# Antibody mutants against a Lar family restriction alleviation protein

The target was a Lar family restriction alleviation protein from Enterobacterales, or possibly one domain of it. The site lay in its loops, around two cysteine-bearing segments. The binder was an antibody Fv. All structures and binding outcomes here were computed, not measured.

Target: MRHDNVKPCPFCGCSSIRVREISNNFRACCNSCEATVAFQDSEQAAVTRWNTRAEEKQSGGLQSA

Starting design: VH: QVQLQQPGTELVKPGASVKLSCKASGYTFTVFVIHWVKQRPGQGLEWIGHILPYSGKTNYNEKFKRMATLTVDKSSSTAYMQLSSLTSEDSAVYYCARVGSDYGGGFSYWGQGTSVTVSS VL: EIQMTQTTSSLSASLGDRVTISCRASQDISNYLNWYQQKPDGTVKLLIYYASKLQSGVPSRFSGSGSGTDYSLTISNLEQEDIATYFCQQNKDTPFTFGGGTKLEIK

Structure prediction before any mutation:
Amino acid sequence: MRHDNVKPCPFCGCSSIRVREISNNFRACCNSCEATVAFQDSEQAAVTRWNTRAEEKQSGGLQSA
Amino acid sequence: QVQLQQPGTELVKPGASVKLSCKASGYTFTVFVIHWVKQRPGQGLEWIGHILPYSGKTNYNEKFKRMATLTVDKSSSTAYMQLSSLTSEDSAVYYCARVGSDYGGGFSYWGQGTSVTVSS
Amino acid sequence: EIQMTQTTSSLSASLGDRVTISCRASQDISNYLNWYQQKPDGTVKLLIYYASKLQSGVPSRFSGSGSGTDYSLTISNLEQEDIATYFCQQNKDTPFTFGGGTKLEIK
Repeated sequence: MRHDNVKPCPFCGCSSIRVREISNNFRACCNSCEATVAFQDSEQAAVTRWNTRAEEKQSGGLQSA
Repeated sequence: QVQLQQPGTELVKPGASVKLSCKASGYTFTVFVIHWVKQRPGQGLEWIGHILPYSGKTNYNEKFKRMATLTVDKSSSTAYMQLSSLTSEDSAVYYCARVGSDYGGGFSYWGQGTSVTVSS
Repeated sequence: EIQMTQTTSSLSASLGDRVTISCRASQDISNYLNWYQQKPDGTVKLLIYYASKLQSGVPSRFSGSGSGTDYSLTISNLEQEDIATYFCQQNKDTPFTFGGGTKLEIK
């Protein structure tokens, strides 16, 4: 779970995240600033989405908790 | 280019409050958290807390929670920290900072710091 | 809360030397560790992030190493501009904490 499993939050730099499940949908959430990314269909897919970083994806998934 | 602009000095009396500003430019203000850091003279750095301007959501170091209040003004791209009930132990330089766009989690951008002096 | 310790508070070295500054975390921080340089005028600059990754624009004579709880910053071929205080910082979890700093002087 070191380099490739969890990247720091792109908005605040905290490396502590949680994955929340709502009705069999999953999303990663930063434990510090509560930024989230879009729901995915599994816990592993939520972590993968969190770790995805590209220029076209800068603030696009930001949501308030 | 990303810049965080802070005033240079503030002189306040014990028991008073001060509101410190951090004006951001060169990026989309709402999408990056602003961190605040304290440094007493000759001492190390202490993280005070941060605010996400998009939502106004804050997270505070428990040590500072009773005396520091973080806010933002989105229309002026300015973050604020109010420090209350000041004592001489609050005399310090206060920095604002932001993470880098490389998503590495380090604070790549710092203001120049505001020196707060609390004296009678 | 994760405590960060830099046991050497000050250090004196000569131009051209190689120095190593140590930083220890109170628990495993999984390489979520950054190094900062603070010049005498108070200006703060990120040098290293994720324990060993060099920040853009930072000279390659700076390098970071370590894992788990033990981390190091190495400065090779010291130059006059390296007179500064160096801080480590963990970003694994809040509160984000810094080491006490190591002040480097050139004699």

Each chain is numbered sequentially. Antibody residues are marked heavy or light, and unmarked residues are the target's. Each mutant was compared with its parent, the best design up to that point.

## Heavy serine 55 to aspartate; light tyrosine 32 to phenylalanine, threonine 94 to proline and phenylalanine 96 to tyrosine

Light Tyr32 had hydrogen-bonded to the Val6 backbone and packed against Ser15, and light Phe96 had rested on Cys14. The other two made only glancing contacts. With these changes, the predicted association deteriorated sharply. No reliable pose emerged, so the cause could not be located.

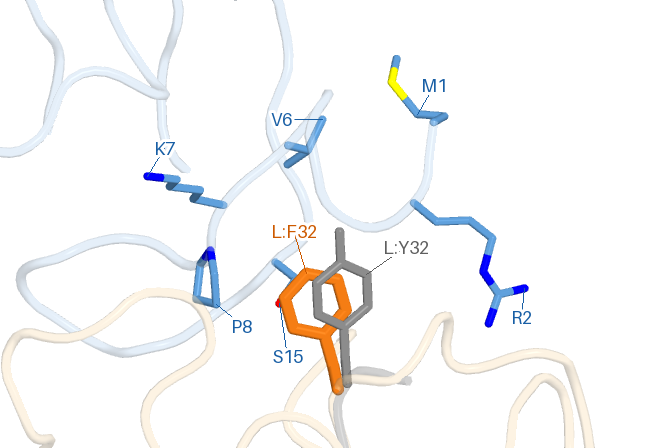
Light tyrosine 32 to phenylalanine, overlaid on the parent's pose near Val6 and Ser15, with the old side chain gray, the new orange and the target blue. In every panel, a dashed line is a polar contact in that particular model; the discussion ignores those that don't recur across predictions.

## Light tyrosine 32 to serine and aspartate 93 to serine

Light Tyr32 had touched Val6 and Ser15, and light Asp93 had packed against Ser16. With both serines in place, predicted binding was about the same as the parent's. Light Ser32 hydrogen-bonded to Ser15, perhaps offsetting the lost ring contacts, while light Ser93 only grazed Cys14 and Ser16.

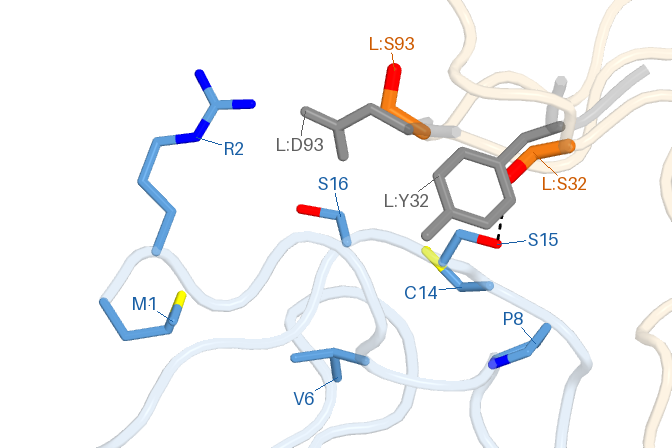
Light tyrosine 32 and aspartate 93 to serine, near Val6, Ser15 and Ser16.

## Heavy phenylalanine 32 to arginine and valine 99 to leucine; light tyrosine 32 to tryptophan and aspartate 93 to asparagine

Heavy Phe32 had brushed Pro10 and Phe11, and heavy Val99 had packed against Cys12. The light pair had contacted Val6, Ser15 and Ser16. The changes appeared to leave predicted binding unaffected. Heavy Arg32 formed a salt bridge with Glu56, and heavy Leu99 added Pro10 and Gly13. Lost hydrogen bonds to the Val6 and Ser15 backbone may have cancelled these gains.

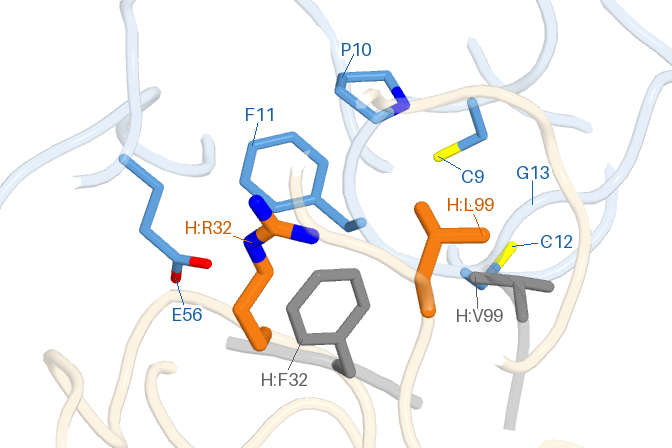
Heavy valine 99 to leucine and phenylalanine 32 to arginine, near Pro10, Cys12 and Glu56.

## Heavy tyrosine 54 to methionine and phenylalanine 107 to tyrosine; light aspartate 93 to lysine and phenylalanine 96 to tyrosine

The old residues had touched Leu62, Cys12 (faintly), Ser16 and Cys14, respectively. The modelled association deteriorated sharply, and no dependable pose was found. Both mutants carrying light Tyr96 had now fared badly, hinting that a hydroxyl fitted poorly beside Cys14, although neither isolated it.

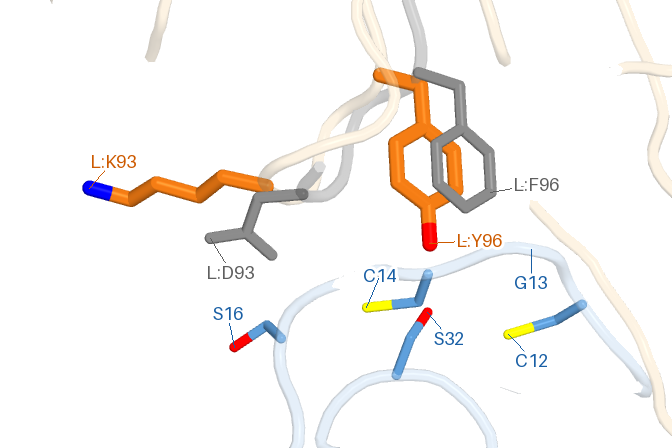
Light phenylalanine 96 to tyrosine and aspartate 93 to lysine, near Cys14 and Ser16.

## Heavy valine 33 to methionine and serine 55 to glutamine; light tyrosine 50 to threonine and asparagine 91 to valine

Heavy Val33 had packed against Phe11 and Cys12, and light Asn91 had hydrogen-bonded to Gly13 and Ser15. The others had little or no contact. With these changes in place, predicted binding was far weaker than the parent's, with no trustworthy pose. Methionine may have crowded the cysteine loop, and valine lacked asparagine's hydrogen-bonding amide.

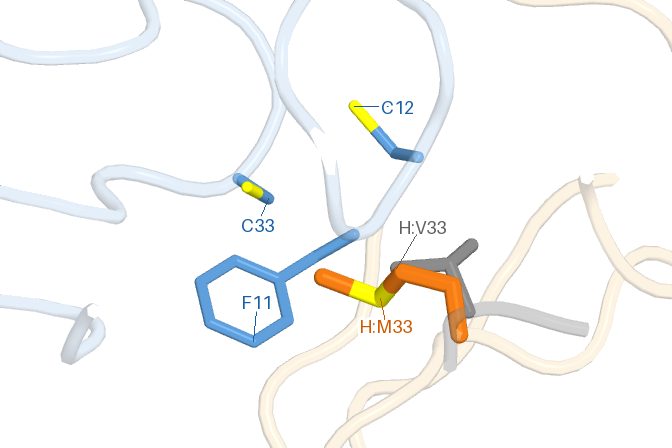
Heavy valine 33 to methionine, near Phe11, Cys12 and Cys33.

## Heavy valine 31 to leucine; light tyrosine 50 to aspartate

Heavy Val31 had grazed Phe11, and light Tyr50 had no lasting contact. The pair appeared to have no effect on predicted binding. Heavy Leu31 only skimmed Phe11 and light Asp50 only skimmed Pro8, suggesting that both positions were peripheral.

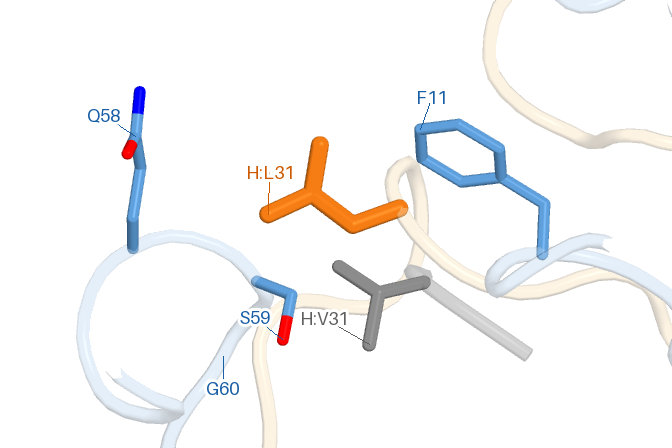
Heavy valine 31 to leucine, near Phe11 and Ser59.

## Heavy valine 33 to proline, tyrosine 103 to glycine and phenylalanine 107 to leucine; light tyrosine 50 to phenylalanine

Heavy Val33 had shared a backbone hydrogen bond with Phe11, and heavy Tyr103 had packed against Pro10 and Arg53. The others were marginal. The predicted association seemed to hold. Proline, lacking a backbone NH, lost the bond but still packed against Phe11 and Cys12, while glycine gave up the ring's contacts. New packing on Phe11 by heavy Phe32 and Val99 may have compensated.

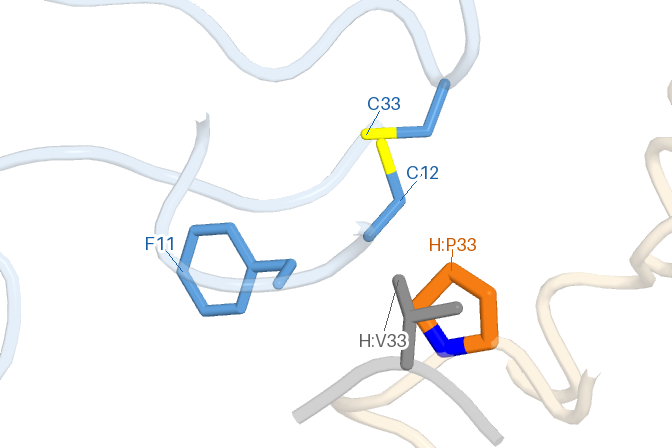
Heavy valine 33 to proline, near Phe11 and Cys12.

## Heavy valine 31 to glutamate and valine 33 to alanine

Heavy Val31 had brushed Phe11, while heavy Val33 had lain against Phe11 and Cys12. With both changes in place, predicted binding was stronger, and this mutant became the parent. Heavy Ala33 kept the backbone bond to Phe11 and the Cys12 contact, while heavy Glu31 merely grazed Phe11. Heavy His50 now reached Cys12, and heavy Leu52 reached Phe11 and Cys33. The smaller alanine may have let these neighbours approach, though it was not tested alone.

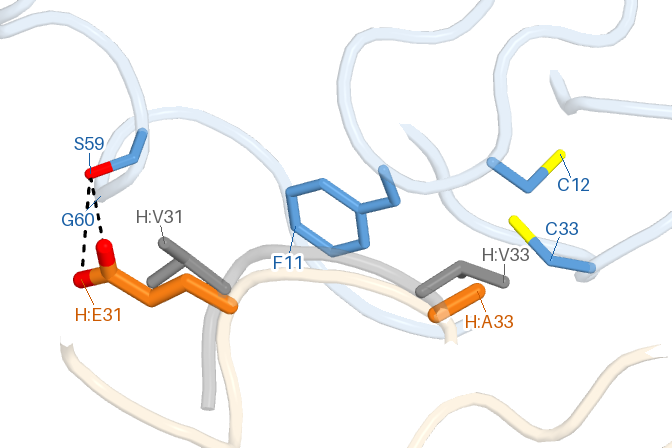
Heavy valine 33 to alanine and valine 31 to glutamate, near Phe11, Cys12 and Cys33.

## Heavy phenylalanine 32 to isoleucine, tyrosine 54 to phenylalanine and serine 101 to proline; light glutamine 55 to histidine

In the new parent, heavy Tyr54 had packed against Ser64, and the others had little or no contact. The changes appeared to improve predicted binding and were all carried forward. Heavy Phe54 lay against Leu62, a suitably nonpolar partner, but heavy Leu52 lost Phe11. The contacts did not clearly explain the gain.

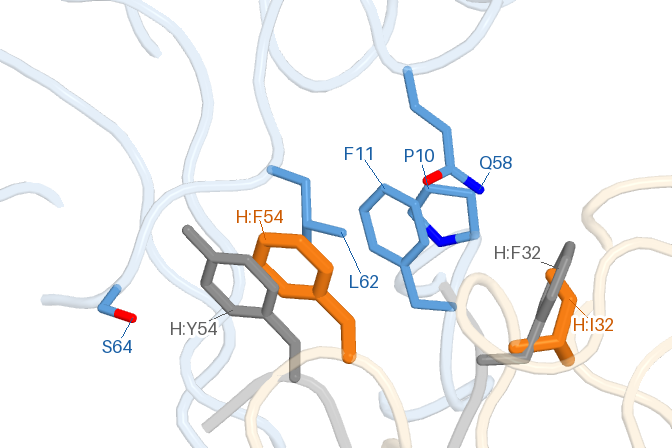
Heavy phenylalanine 32 to isoleucine and tyrosine 54 to phenylalanine, near Phe11, Leu62 and Ser64.

## Heavy isoleucine 32 to phenylalanine; light tyrosine 32 to serine, lysine 92 to tyrosine and proline 95 to leucine

Light Tyr32 had touched Val6, Pro8 and Ser15, and light Lys92 had made backbone bonds with Ser15 and Ser16. The others had little or no contact. The predicted association improved greatly, and this mutant became the parent.

Light Tyr92 kept the Ser16 bond, packed against Arg2 and hydrogen-bonded to it through backbone. Light Ser32 bonded to Ser15, and light Thr94 gained packing on the target's Asn31 and Ser32. An aromatic ring plausibly suited Arg2 better than a like-charged lysine did, but no single change could be credited.

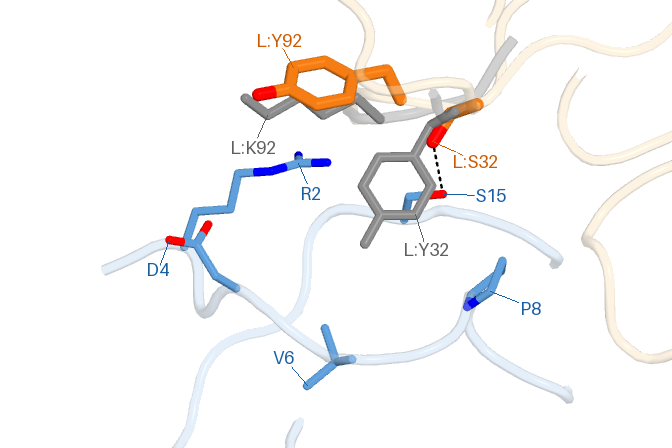
Light lysine 92 to tyrosine and tyrosine 32 to serine, near Arg2 and Ser15.

## Heavy glycine 105 to serine and tyrosine 109 to phenylalanine; light serine 32 to asparagine and aspartate 93 to asparagine

Light Ser32 had hydrogen-bonded to Ser15, and the others had only brushed the target. With these changes in place, predicted binding about matched the parent's. Light Asn32 preserved the bond, and heavy Ser105 packed against Pro8 and Gly13, while heavy Tyr103 traded Pro10 for Lys7. These modest exchanges probably balanced out.

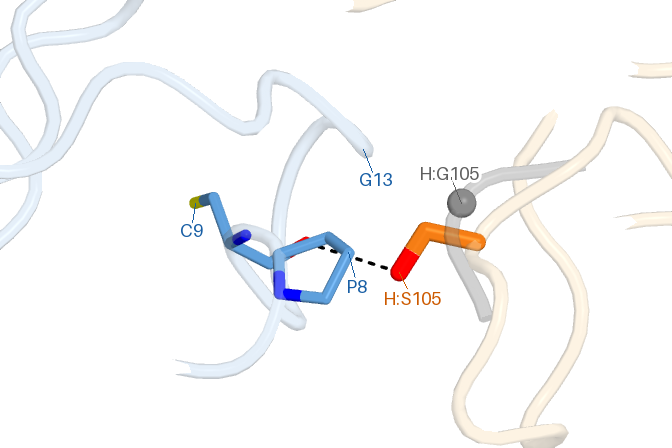
Heavy glycine 105 to serine, near Pro8 and Gly13.

## Heavy glycines 104 and 105 to proline; light asparagine 91 and tyrosine 92 to phenylalanine

The glycines had grazed Pro8. Light Asn91 had bonded to Gly13 and Ser15, and light Tyr92 to Arg2 and Ser16. The changes appeared to impair predicted binding. Light Phe91 kept backbone bonds with Ser15 but lost Gly13, and light Phe92 lost both former partners. New packing on Pro8 by heavy Pro105 and light Phe91 apparently could not replace these contacts.

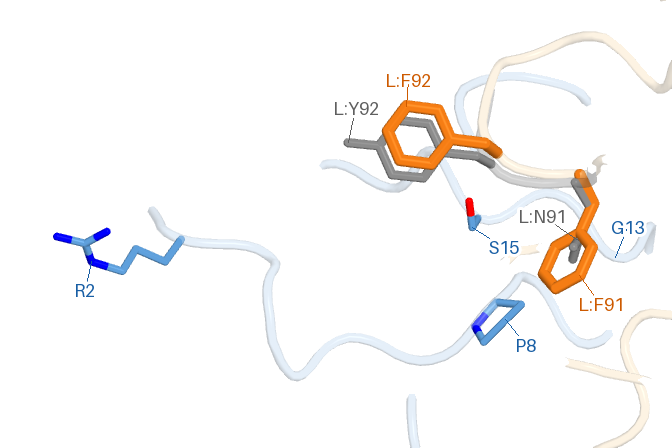
Light asparagine 91 and tyrosine 92 to phenylalanine, near Arg2, Gly13 and Ser15.

## Heavy alanine 33 to asparagine and proline 101 to leucine

Heavy Ala33 had bonded to Phe11 and packed against Cys12, while heavy Pro101 had skimmed Glu56. The modelled association deteriorated. Heavy Asn33 added a hydrogen bond to Phe11 and packing on Phe11 and Cys33, but heavy Leu52 lost Cys33. Burying a larger, polar group there may have cost more than it returned, although heavy Leu101 could also have contributed.

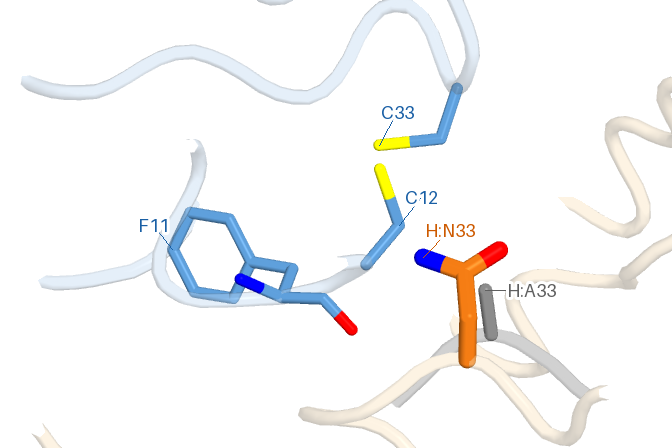
Heavy alanine 33 to asparagine, near Phe11, Cys12 and Cys33.

## Heavy threonine 30 to lysine, glutamate 31 to phenylalanine, histidine 50 to arginine and leucine 52 to phenylalanine

Heavy Thr30 had grazed Leu62, and heavy Glu31 had bonded to Ser59. Heavy His50 and Leu52 had packed against Cys33, the histidine also touching Cys12 and Ser32. With these changes in place, predicted binding was far weaker, and no credible pose remained. The larger residues may have crowded the cysteines.

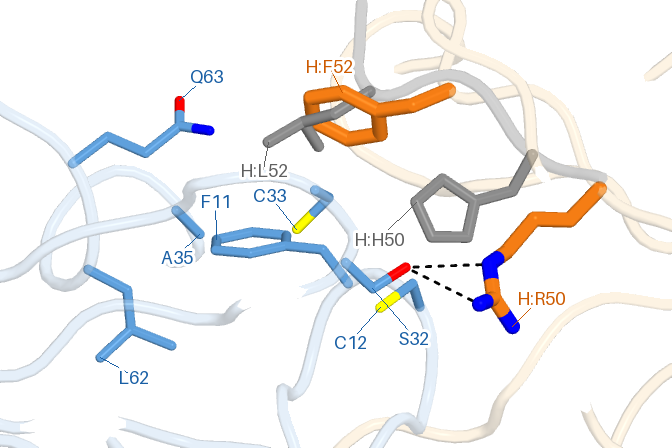
Heavy leucine 52 to phenylalanine and histidine 50 to arginine, near Cys12, Ser32 and Cys33.

## Heavy alanine 33 to serine, leucine 52 to threonine and tyrosine 103 to valine; light serine 32 to leucine

Heavy Ala33 had touched Phe11 and Cys12, heavy Leu52 Cys33, and heavy Tyr103 Pro10, Arg53 and Ala54. Light Ser32 had bonded to Ser15. The changes appeared to impair predicted binding severely. Heavy Ser33 kept alanine's contacts, but heavy Thr52 scarcely reached Cys33, heavy Val103 disengaged, and light Leu32 swapped the bond for packing. Removing heavy Tyr103 had been tolerated earlier, so the losses probably acted together.

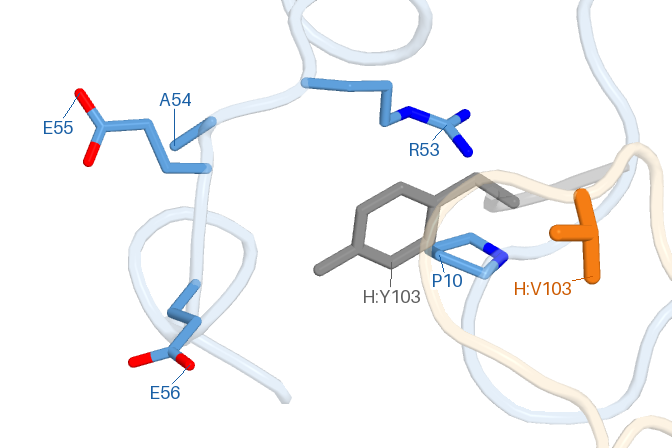
Heavy tyrosine 103 to valine, near Pro10, Arg53 and Ala54.

## Heavy glutamate 31 to isoleucine, phenylalanine 54 to tyrosine, proline 101 to threonine and aspartate 102 to proline

Heavy Glu31 had bonded to Ser59, and heavy Phe54 had packed against Leu62 and Gln63. The others had little or no contact. The predicted association seemed to hold. Those contacts vanished, as did heavy Tyr103's packing, while heavy Thr101 packed against Glu56. This edge of the interface was apparently forgiving.

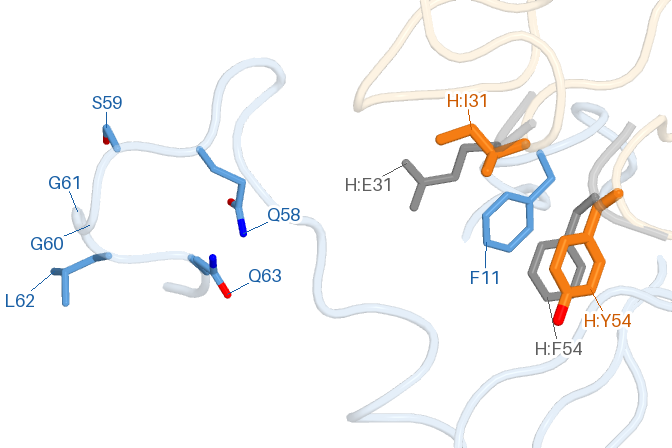
Heavy glutamate 31 to isoleucine and phenylalanine 54 to tyrosine, near Phe11, Ser59 and Leu62.

## What the predictions favored

The best design carried heavy Glu31, Ala33, Phe54 and Pro101 with light Ser32, His55, Tyr92 and Leu95. It was predicted to bind far better than the starting design, with moderate confidence in its interface.

Final design: VH: QVQLQQPGTELVKPGASVKLSCKASGYTFTEFAIHWVKQRPGQGLEWIGHILPFSGKTNYNEKFKRMATLTVDKSSSTAYMQLSSLTSEDSAVYYCARVGPDYGGGFSYWGQGTSVTVSS VL: EIQMTQTTSSLSASLGDRVTISCRASQDISNSLNWYQQKPDGTVKLLIYYASKLHSGVPSRFSGSGSGTDYSLTISNLEQEDIATYFCQQNYDTLFTFGGGTKLEIK

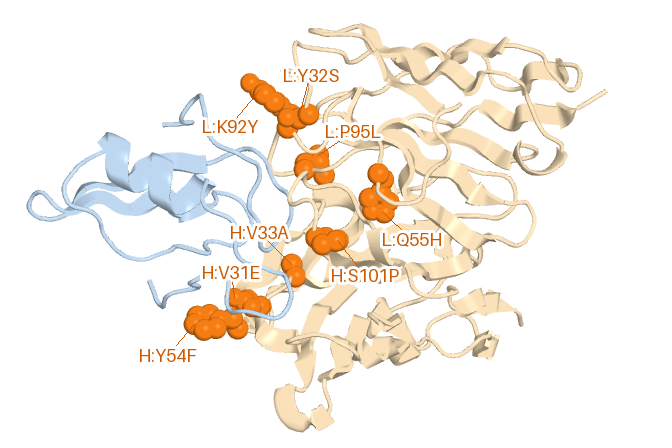
The final complex, with the target pale blue, the binder pale orange and side chains that differ from the start as orange spheres.

The predictions favored a close fit around the cysteines: a small, nonpolar heavy Ala33, with heavy His35, His50, Leu52 and Val99 packed against Cys12 or Cys33, and light Phe96 against Cys14. They also favored light Asn91 bonding to Gly13 and Ser15, a small polar residue at light 32 facing Ser15, and light Tyr92 against Arg2. Heavy Lys57 and Asn59, bonded to the target's Glu34 and Ser32, were never varied.

Heavy 31, 54 and 103 and light 50 and 93 each tolerated some substitution. Although no change was tested alone, the predictions argued against methionine or polar groups at heavy 33, extra bulk at heavy 50 and 52, a shorter polar residue at heavy 52, nonpolar residues at light 91, and a hydroxyl on light Phe96.